Side-chain replacements in a minibinder against a spider methionine sulfoxide reductase

The surface covered by this binder included an exposed β-strand with aliphatic and aromatic side chains, the helices beside it, and another strand edge bordered by polar and charged loops. It belonged to peptide-methionine (S)-S-oxide reductase from Araneoidea, an enzyme that repairs oxidized methionine. Every structure and every effect on binding described here was predicted by computation, not measured.

Target sequence: MTYWRQAGLSYLKFSAICARHVRAAVKKEFKTDAAQRLPIKQTLWKEGKPLKAGEILTTNARSLFTVVFTPYHAAAIHQSSNMKTATFAMGCFWHPDALFGCQKGVKRTRVGYTGGSLRNPTYRNLGDHTEAIDIDYDPVIISYENLLELFWKNHDPTVPHKRQYRTAIFYRDEEQKALASESKKEKEKVFRNQILTAIEPFNIFYNAEDYHQKYYLQTHHTKLFNSLGIKPKDLVDSTIAAKLNGYVVGENTLEAFHSDSELSSLSPENKAYVEKMIAKGKQAHC

Starting minibinder, 87 residues: MKKREVYLVELFFRDKDGEPQQRNYLADIQINDDDTVTIRVSQIDDDGNILVSTSATLGSDATAADIVAKILELVFKLHIAELEAQA

The predicted pose of the binder on its target:
């Protein structure tokens, strides 16, 4: 039995108590006038000062939790970026990692496990989870509708698979839910057989093991991969790795490759290698 | 101009046996061009590997207090899921 349930608290009551303490601490930390509202675009608190949740256990004057916030050293703290996240399942997740990774407007990709209840799944023990891709994208450059079209075009959503490889869309808000549902309804007019794609709310995403990330790049194109100096653990944050993983298996065009400003730093040798791989056409295999 | 902020969030607690425990999370906060706020919370291990994540989007009227409260909600969502898996 969990310790907050031993104290007679539900998750909702526990969460509400935490939120109340945090609101009080935020007001105190910012030292705002009674008439002043903090702009939502300002930092969360004065730099370098931790925020503590305080006491949460109701019957004893003991703190159950201490929460400390520390600015993480990000080089572009004051720069803005547009980023939303989409989550799809369309079979073995190596293919969508390449497909989506090299699309203009896609910033990062991660492959992993979602849609189930097992904690800390692995490839060999994913329980009731599904293999999925998590896509960070700039909605000004590439729309959710464009991502949906790529989803529908690049797998057969009418073939039944075990839960690990099922077709699914995990929506993150009501707009994604509505667009996903509308797209499925329109695609039902095109496919001969029933579309089996599940439309489910997103909950929690577990990253797959590092060797699964940008699989084609790191396993089939090792000379190129090694020349980049990117550690396997950093592949989920690398825009360059996401793009090259797709280009080396022909998931985008030579024109897209030549116009990609994120790849301008590639050596002439690496550029020539990637051009050769694009010329071979689509080669993504699971 | 829109903003992105990332915070290390350290959760300290005592387990059912009274032993001190720590979990580490990254809170990635992005203010979009339409002023909506996208928040991703990820649990990390001691080597900085992302183990698990969740996210939410707040409307354009969100305050700093709303953002911090949402971050804690997402941290505890992941923490509760872990504790339930141990039961």
């Amino acid at each position: 039995m969990t310790y907050w349930r031993q104290a007679g608290l539900s998750y909702l009551k526990f969460s509400a108590i935490c939120a109340r303490h945090v609101r009080a601490a935020v007001k105190k930390e910012f030292k705002t006038d009674a008439a002043q509202r903090l702009p939502i675009k300002q930092t969360l608190w004065k730099e370098g000062k931790p925020l503590k949740a305080g006491e949460i256990l109701t019957t004893n004057a003991r703190s159950l939790f201490t929460v400390v916030f520390t600015p993480y050293h990000a080089a572009a703290i004051h720069q803005s970026s547009n980023m939303k996240t989409a989550t799809f399942a369309m079979g073995c997740f190596w293919h969508p990692d390449a497909l989506f990774g090299c699309q203009k407007g896609v910033k990062r990709t991660r492959v992993g496990y979602t849609g189930g209840s097992l904690r800390n799944p692995t490839y060999r023990n994913l329980g009731d989870h599904t293999e999925a891709i998590d896509i960070d994208y700039d909605p000004v450059i590439i729309s959710y509708e464009n991502l949906l079209e790529l989803f529908w075009k690049n797998h057969d959503p009418t073939v039944p698979h075990k839960r690990q490889y099922r077709t699914a869309i995990f929506y993150r808000d009501e707009e994604q839910k509505a667009l996903a549902s509308e797209s499925k309804k329109e695609k039902e007019k095109v496919f001969r057989n029933q579309i089996l794609t599940a439309i489910e709310p997103f909950n929690i995403f577990y990253n797959a093991e590092d060797y699964h990330q940008k699989y084609y790049l790191q396993t089939h194109h090792t000379k190129l991969f090694n020349s980049l100096g990117i550690k396997p653990k950093d592949l989920v944050d690398s825009t360059i790795a996401a793009k090259l993983n797709g280009y080396v298996v022909g998931e985008n065009t030579l024109e897209a490759f030549h116009s990609d400003s994120e790849l301008s730093s590639l050596s002439p040798e690496n550029k020539a290698y990637v051009e050769k791989m694009i010329a071979k056409g689509k080669q993504a295999h699971c | 101009m829109k903003k992105r902020e990332v915070y290390l969030v350290e959760l300290f607690f005592r387990d059912k046996d009274g032993e001190p425990q720590q979990r580490n999370y990254l809170a990635d906060i992005q203010i979009n061009d339409d002023d909506t706020v996208t928040i991703r919370v990820s649990q990390i291990d001691d080597d900085g590997n992302i183990l698990v994540s969740t996210s939410a989007t707040l409307g354009s009227d969100a305050t700093a207090a709303d953002i911090v409260a949402k971050i804690l909600e997402l941290v505890f969502k992941l923490h509760i899921a872990e504790l339930e898996a141990q039961a």

In the starting model, the binder's first strand paired with the target backbone from Thr66 to Tyr72, and its fourth strand lay along target Asn203 to Tyr206. The binder's helix rested against target residues including Phe65, Val67, Phe69 and Ile204. Each trial made one replacement in the working design, meaning the best variant up to that point, and was judged against it.

Trial 1, S55M, gave a variant expected to be a weaker binder. Ser55, on the binder's fourth strand, had formed a hydrogen bond with target Arg172. With methionine there, the binder could not be placed reliably on the target. Exchanging a small hydroxyl for a long nonpolar chain probably suited this polar spot poorly, and serine stayed.

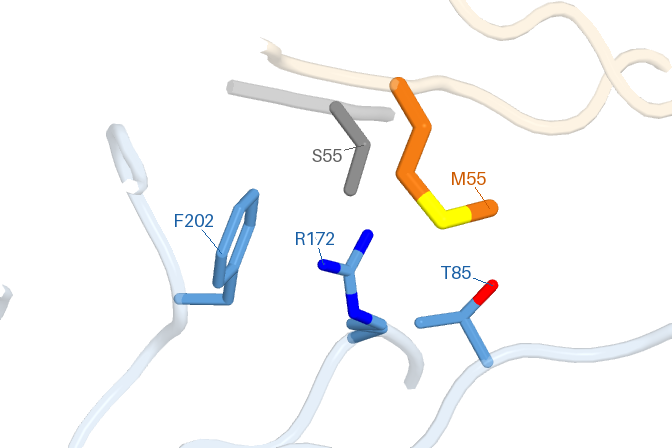
S55M beside target Thr85, Arg172 and Phe202, with the old side chain in gray, the new one in orange and target residues in blue. Dashes in these pictures mark polar contacts in a single prediction; the text follows the consensus of the predictions, so the two can differ.

In trial 2, the calculation favored I50V, which entered the working design. Ile50, in the loop before the binder's fourth strand, had made a backbone hydrogen bond to target Asn207, whereas valine only grazed that residue. Elsewhere, binder Met1 gained a backbone hydrogen bond with target Ser81. The smaller branched side chain may have fitted the loop more easily, but the local contacts did not explain the gain.

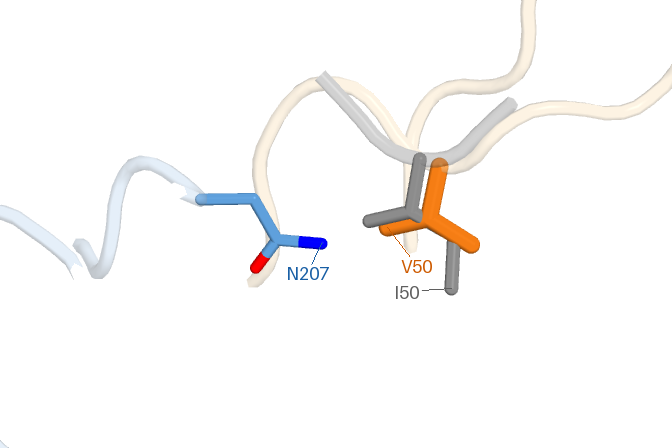
I50V next to target Asn207.

Trial 3 introduced Y7W, which was predicted to be deleterious. Tyr7, on the binder's first strand, had lain against target Trp45, Phe69, Thr70 and Pro71; tryptophan exchanged Trp45 for Leu44 and kept the rest. The binder's helix gained packing against target Tyr3 and Trp4 but lost it at Phe30, and hydrogen bonds from binder Met1 and Lys77 to the target backbone disappeared. The larger ring may have disturbed the wider fit, and it was not adopted.

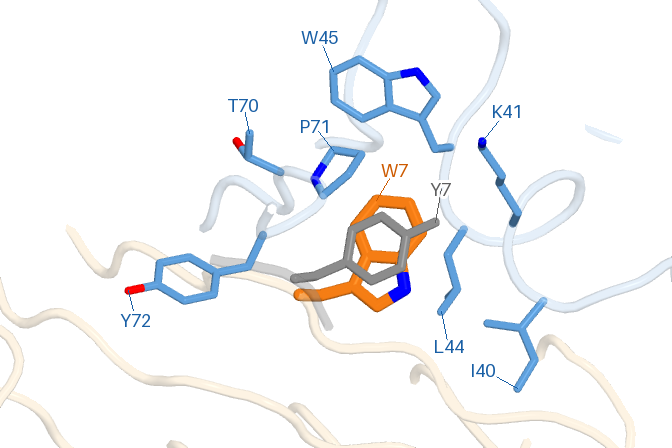
Y7W among target Leu44, Trp45, Thr70 and Pro71.

L78M, in trial 4, was strongly disfavored by the calculation. Leu78 on the binder's helix had rested on target Ile204, and the methionine variant yielded no dependable model of the complex. Both side chains are hydrophobic, so the result suggested that leucine's branched, less flexible shape mattered. Leucine was retained.

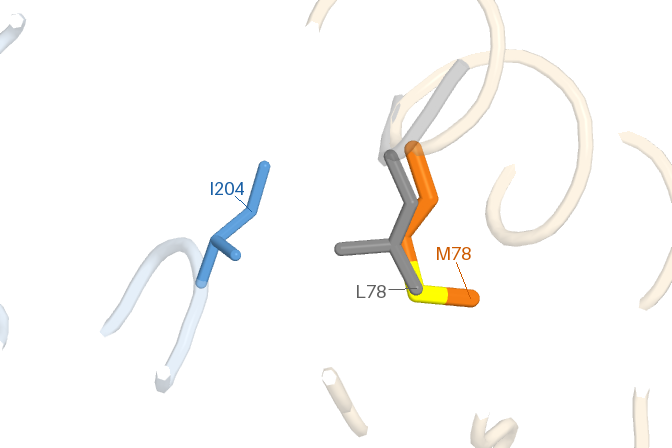
L78M alongside target Ile204.

Trial 5, A87Q, was predicted to be neutral and was not carried forward. Ala87, the binder's C-terminal residue, had only brushed target Arg5, and glutamine found no lasting partner, as is plausible at a mobile chain end. Binder Gln30 gained a hydrogen bond to the backbone of target Met83, while binder Met1 and Asp33 lost contacts with target Ser81 and Asn82, respectively.

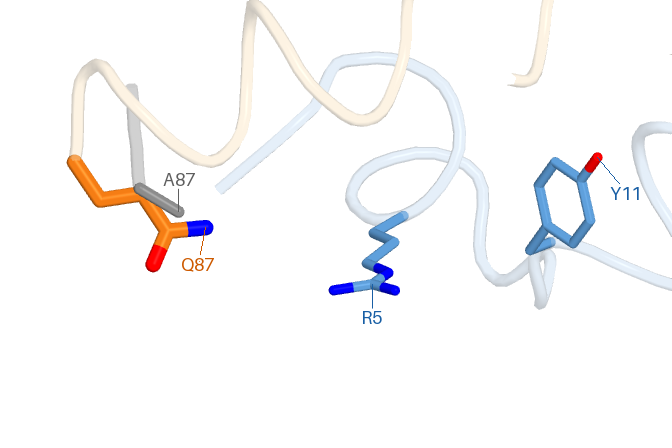
A87Q with target Arg5 and Tyr11.

With T38D in trial 6, the design was expected to be a stronger binder. Thr38, on the binder's third strand, had made only marginal contact with target Met83 and Lys84. Aspartate formed a salt bridge with Lys84, although it also sat near the negative charge of target Asp173. The new charge pair apparently outweighed both that repulsion and the loss of some contacts from the binder's helix to target Asn203 and Phe65. Asp38 joined the working design.

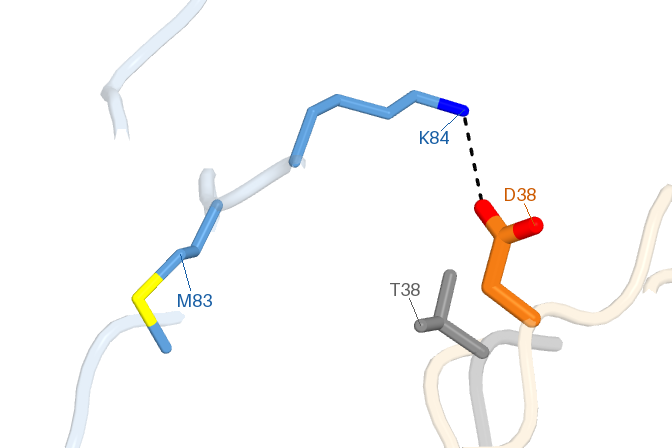
T38D near target Met83 and Lys84.

Trial 7 repeated Y7W, now with Asp38 present, and the variant was about level by the score. Binder Tyr7 had both packed against and hydrogen-bonded to target Trp45, while tryptophan kept only the contacts with target Thr70 and Pro71. New contacts from binder Lys2 to target Ser81 and from binder Arg4 to target His78 may have compensated. Tryptophan had offered no advantage in either setting, and tyrosine remained.

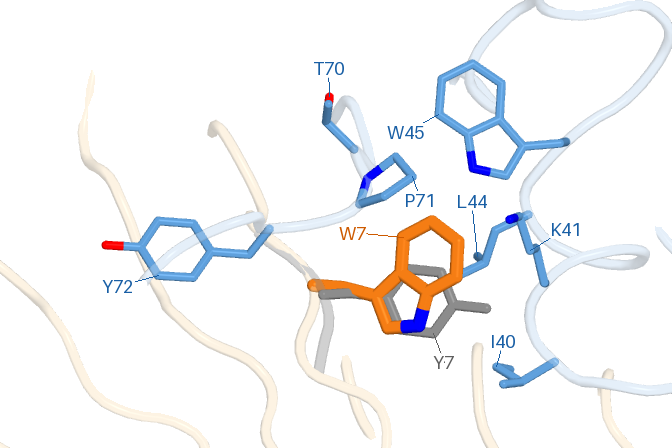
Y7W shown with target Leu44, Trp45, Thr70 and Pro71.

F12T, the replacement in trial 8, was predicted to be beneficial and was kept. Phe12, on the binder's first strand, had paired with the backbone of target Thr66 and laid its ring over target Thr66 and Val68. Threonine preserved the backbone hydrogen bond and gave up the packing, so the contacts alone did not account for the improvement. One possibility was that threonine, being β-branched and well suited to strands, supported the pairing better.

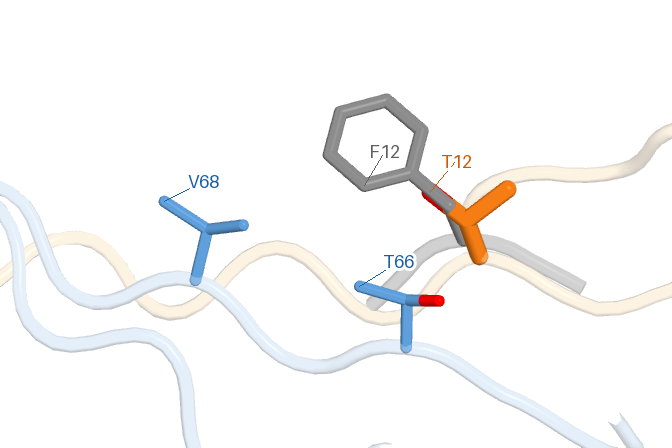
F12T opposite target Thr66 and Val68.

Trial 9 restored isoleucine with V50I, and the result was inferior by the score. Both residues made the same backbone hydrogen bond from the binder's loop to target Asn207, leaving the difference unexplained by contacts. The result nevertheless agreed with trial 2: valine was preferred in both settings, and it stayed in the working design.

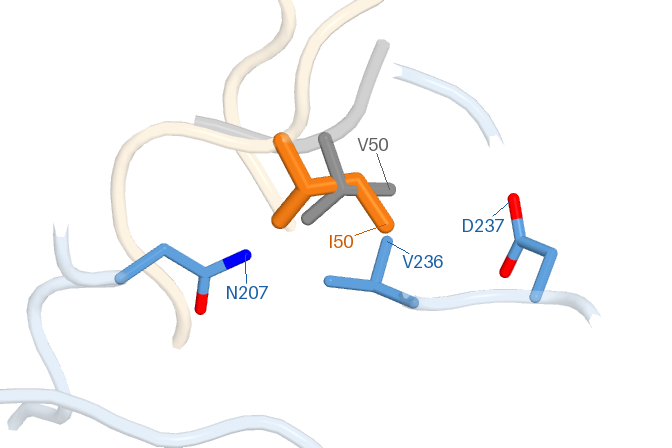
V50I with target Asn207, Val236 and Asp237.

The calculation disfavored I71Y in trial 10. Ile71 on the binder's helix had packed against target Phe69, and tyrosine did likewise. Around it the contacts rearranged: binder Met1 lost its hold on target Ser81 and Asn82, and binder Tyr7 left target Trp45, while binder Thr12, Gln30 and Ile80 gained contacts. A bulky ring with a polar tip was probably harder to accommodate here than a compact aliphatic group, and isoleucine was kept.

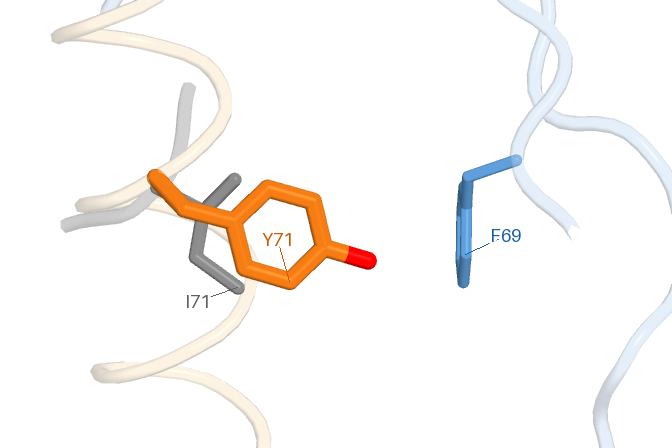
I71Y against target Phe69.

In trial 11, V9W produced what was expected to be a much weaker binder. Val9, on the binder's first strand, had also touched target Phe69, and no trustworthy arrangement of the complex emerged with tryptophan. The indole was likely too large to fit without upsetting the strand pairing on either side. Valine remained, and together with trial 10 this suggested that there was little spare room around Phe69.

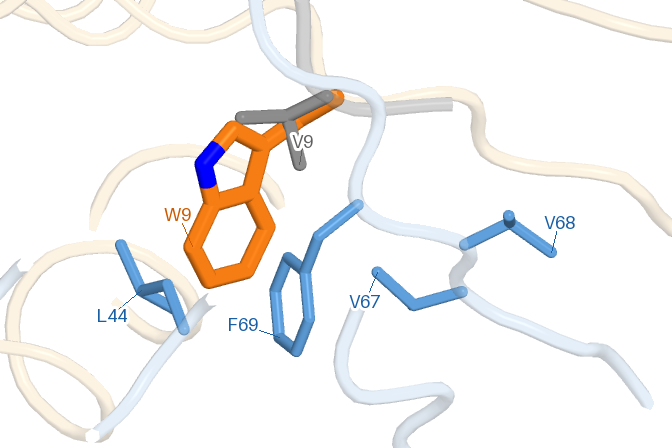
V9W amid target Leu44, Val67, Val68 and Phe69.

Trial 12, T54S, was far inferior by the score and was set aside. On the binder's fourth strand, threonine and serine each hydrogen-bonded to the backbone of target Asn203. With serine, however, the backbone pairing of binder Leu51 with target Asn207 was lost, as was the bond from binder Met1 to target Asn82. New contacts appeared at target Lys41 and Phe30. Threonine's methyl branch may have held the strand in a shape that the hydroxyl alone could not maintain.

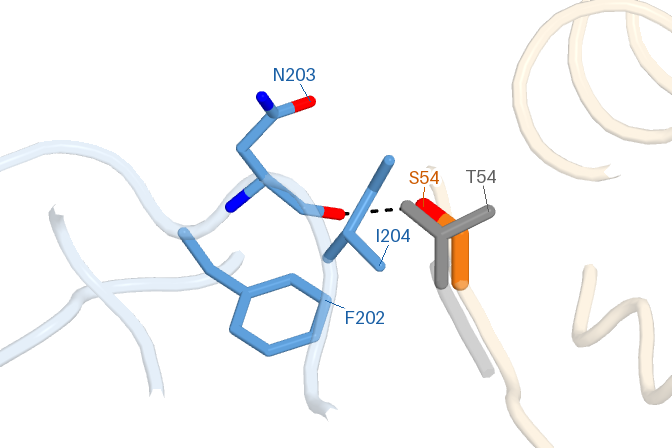
T54S beside target Phe202, Asn203 and Ile204.

K77A was predicted in trial 13 to be highly deleterious. Lys77 on the binder's helix had hydrogen-bonded to target Asn203 and lain against Ile204, a combination suited to its polar tip and long hydrocarbon stem. Alanine made no persistent contact. The binder shifted, picking up contacts at target Leu38 while losing packing at Trp45 and Tyr3 and strand pairing at Asn207. Lysine appeared to help fix the binder's position, and it was retained.

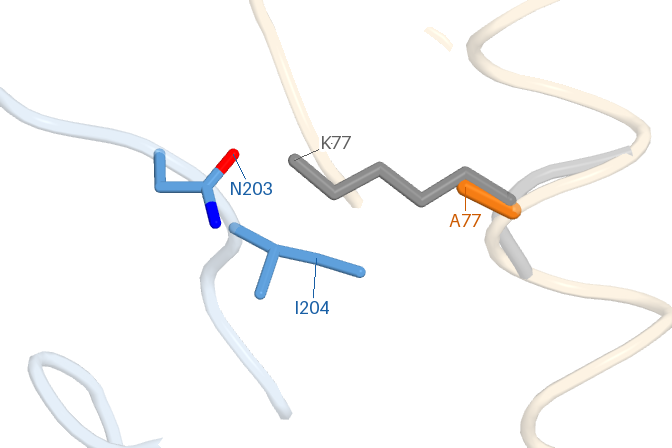
K77A near target Asn203 and Ile204.

Trial 14 brought in N49R, which was superior by the score and became part of the working design. Asn49, in the loop before the binder's fourth strand, had leaned on target Lys233. Arginine kept that contact and added a salt bridge with target Asp210, the likely source of the gain, since it supplied both reach and a complementary charge. Binder Asp47 also came to rest against Lys233, while binder Tyr7 lost its packing with target Trp45.

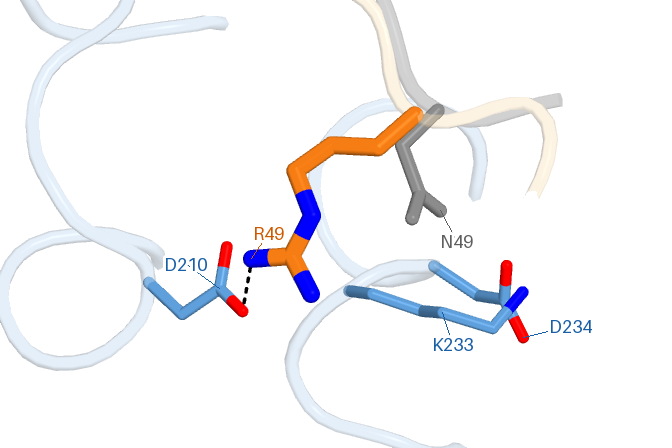
N49R with target Asp210, Lys233 and Asp234.

After D47Y in trial 15, the design was expected to be a far weaker binder. Asp47, in the same binder loop, had engaged target Lys233 through packing and a backbone hydrogen bond; tyrosine hardly reached it. Contacts from binder Val6 to target Ile77 and from binder Gln30 to the backbone of target Met83 were also lost. Aspartate may have stabilized the turn, with a charge that suited the nearby lysine, and it was left in place.

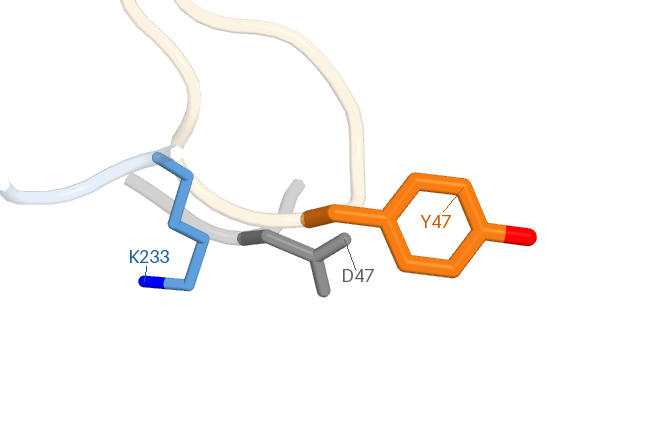
D47Y next to target Lys233.

Q30M, in trial 16, was neither favored nor disfavored by the calculation. Gln30, on the binder's second strand, had packed against target Met83 and hydrogen-bonded to its backbone. Methionine kept the packing without the bond, and binder Ala64 gained a contact with target Thr43. That hydrogen bond therefore seemed to contribute little on balance. The working design kept glutamine.

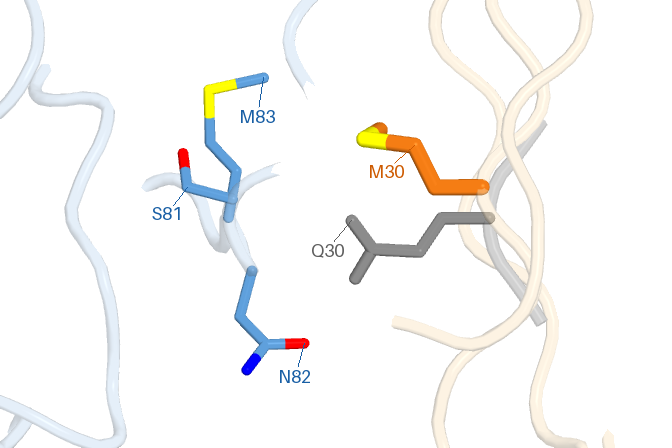
Q30M alongside target Ser81, Asn82 and Met83.

Trial 17, the reversion D38T, was predicted to be deleterious. The salt bridge from the binder's third strand to target Lys84 vanished, and threonine held no stable contact in its place. Binder Asp47 also lost its backbone bond to target Lys233, although binder Arg4 no longer sat close to the like charge of target Arg108. This mirrored trial 6 and supported the charge pair as the reason for aspartate's advantage, and Asp38 stayed.

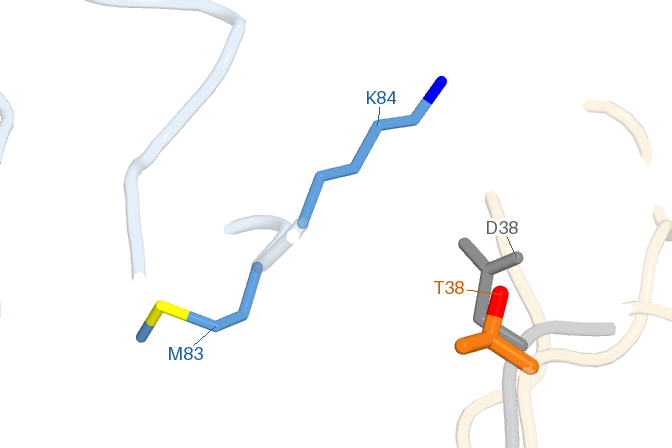
D38T beside target Met83 and Lys84.

The best design overall was the one reached in trial 14, carrying F12T, T38D, N49R and I50V. It was expected to be a much stronger binder than the start, and its interface was modelled with confidence.

Final sequence: MKKREVYLVELTFRDKDGEPQQRNYLADIQINDDDTVDIRVSQIDDDGRVLVSTSATLGSDATAADIVAKILELVFKLHIAELEAQA

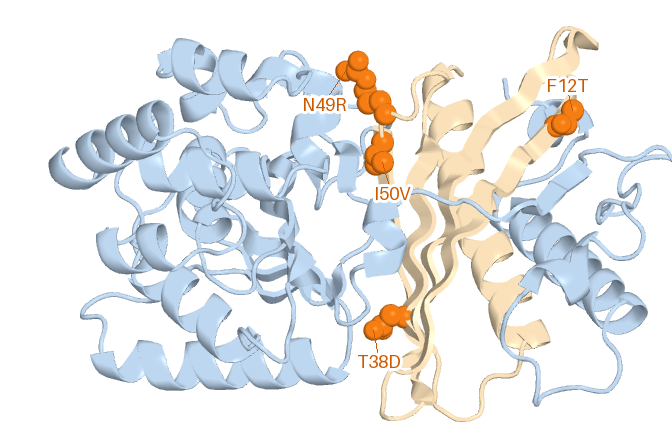
The whole final complex, with the target in pale blue, the binder in pale orange and the side chains that differ from the start as orange spheres.

Taken together, the predictions favored a binder that paired with both target strand edges: binder residues 6 to 12 along target Thr66 to Tyr72, and binder residues 50 to 54 along target Asn203 to Asn207. Small β-branched side chains did best at several of these binder positions, with valine at 9 and 50 and threonine at 12 and 54. On the binder's helix, the calculation preferred branched aliphatic Ile71 against target Phe69 and Leu78 against target Ile204, with Lys77 spanning target Asn203 and Ile204. Binder Leu72, Phe76, Ile80 and Leu83 completed the modelled hydrophobic face but were not varied.

Around that core, the predictions favored complementary polar groups: binder Asp38 for target Lys84, Arg49 for target Asp210, Asp47 beside target Lys233 and Ser55 for target Arg172. Binder positions 30 and 87 tolerated the replacements tried, and tryptophan at 7 brought no benefit. The changes to avoid, by these calculations, were large aromatic rings next to target Phe69 or at binder position 47, methionine at 55 or 78, and trimming binder Thr54 to serine or Lys77 to alanine.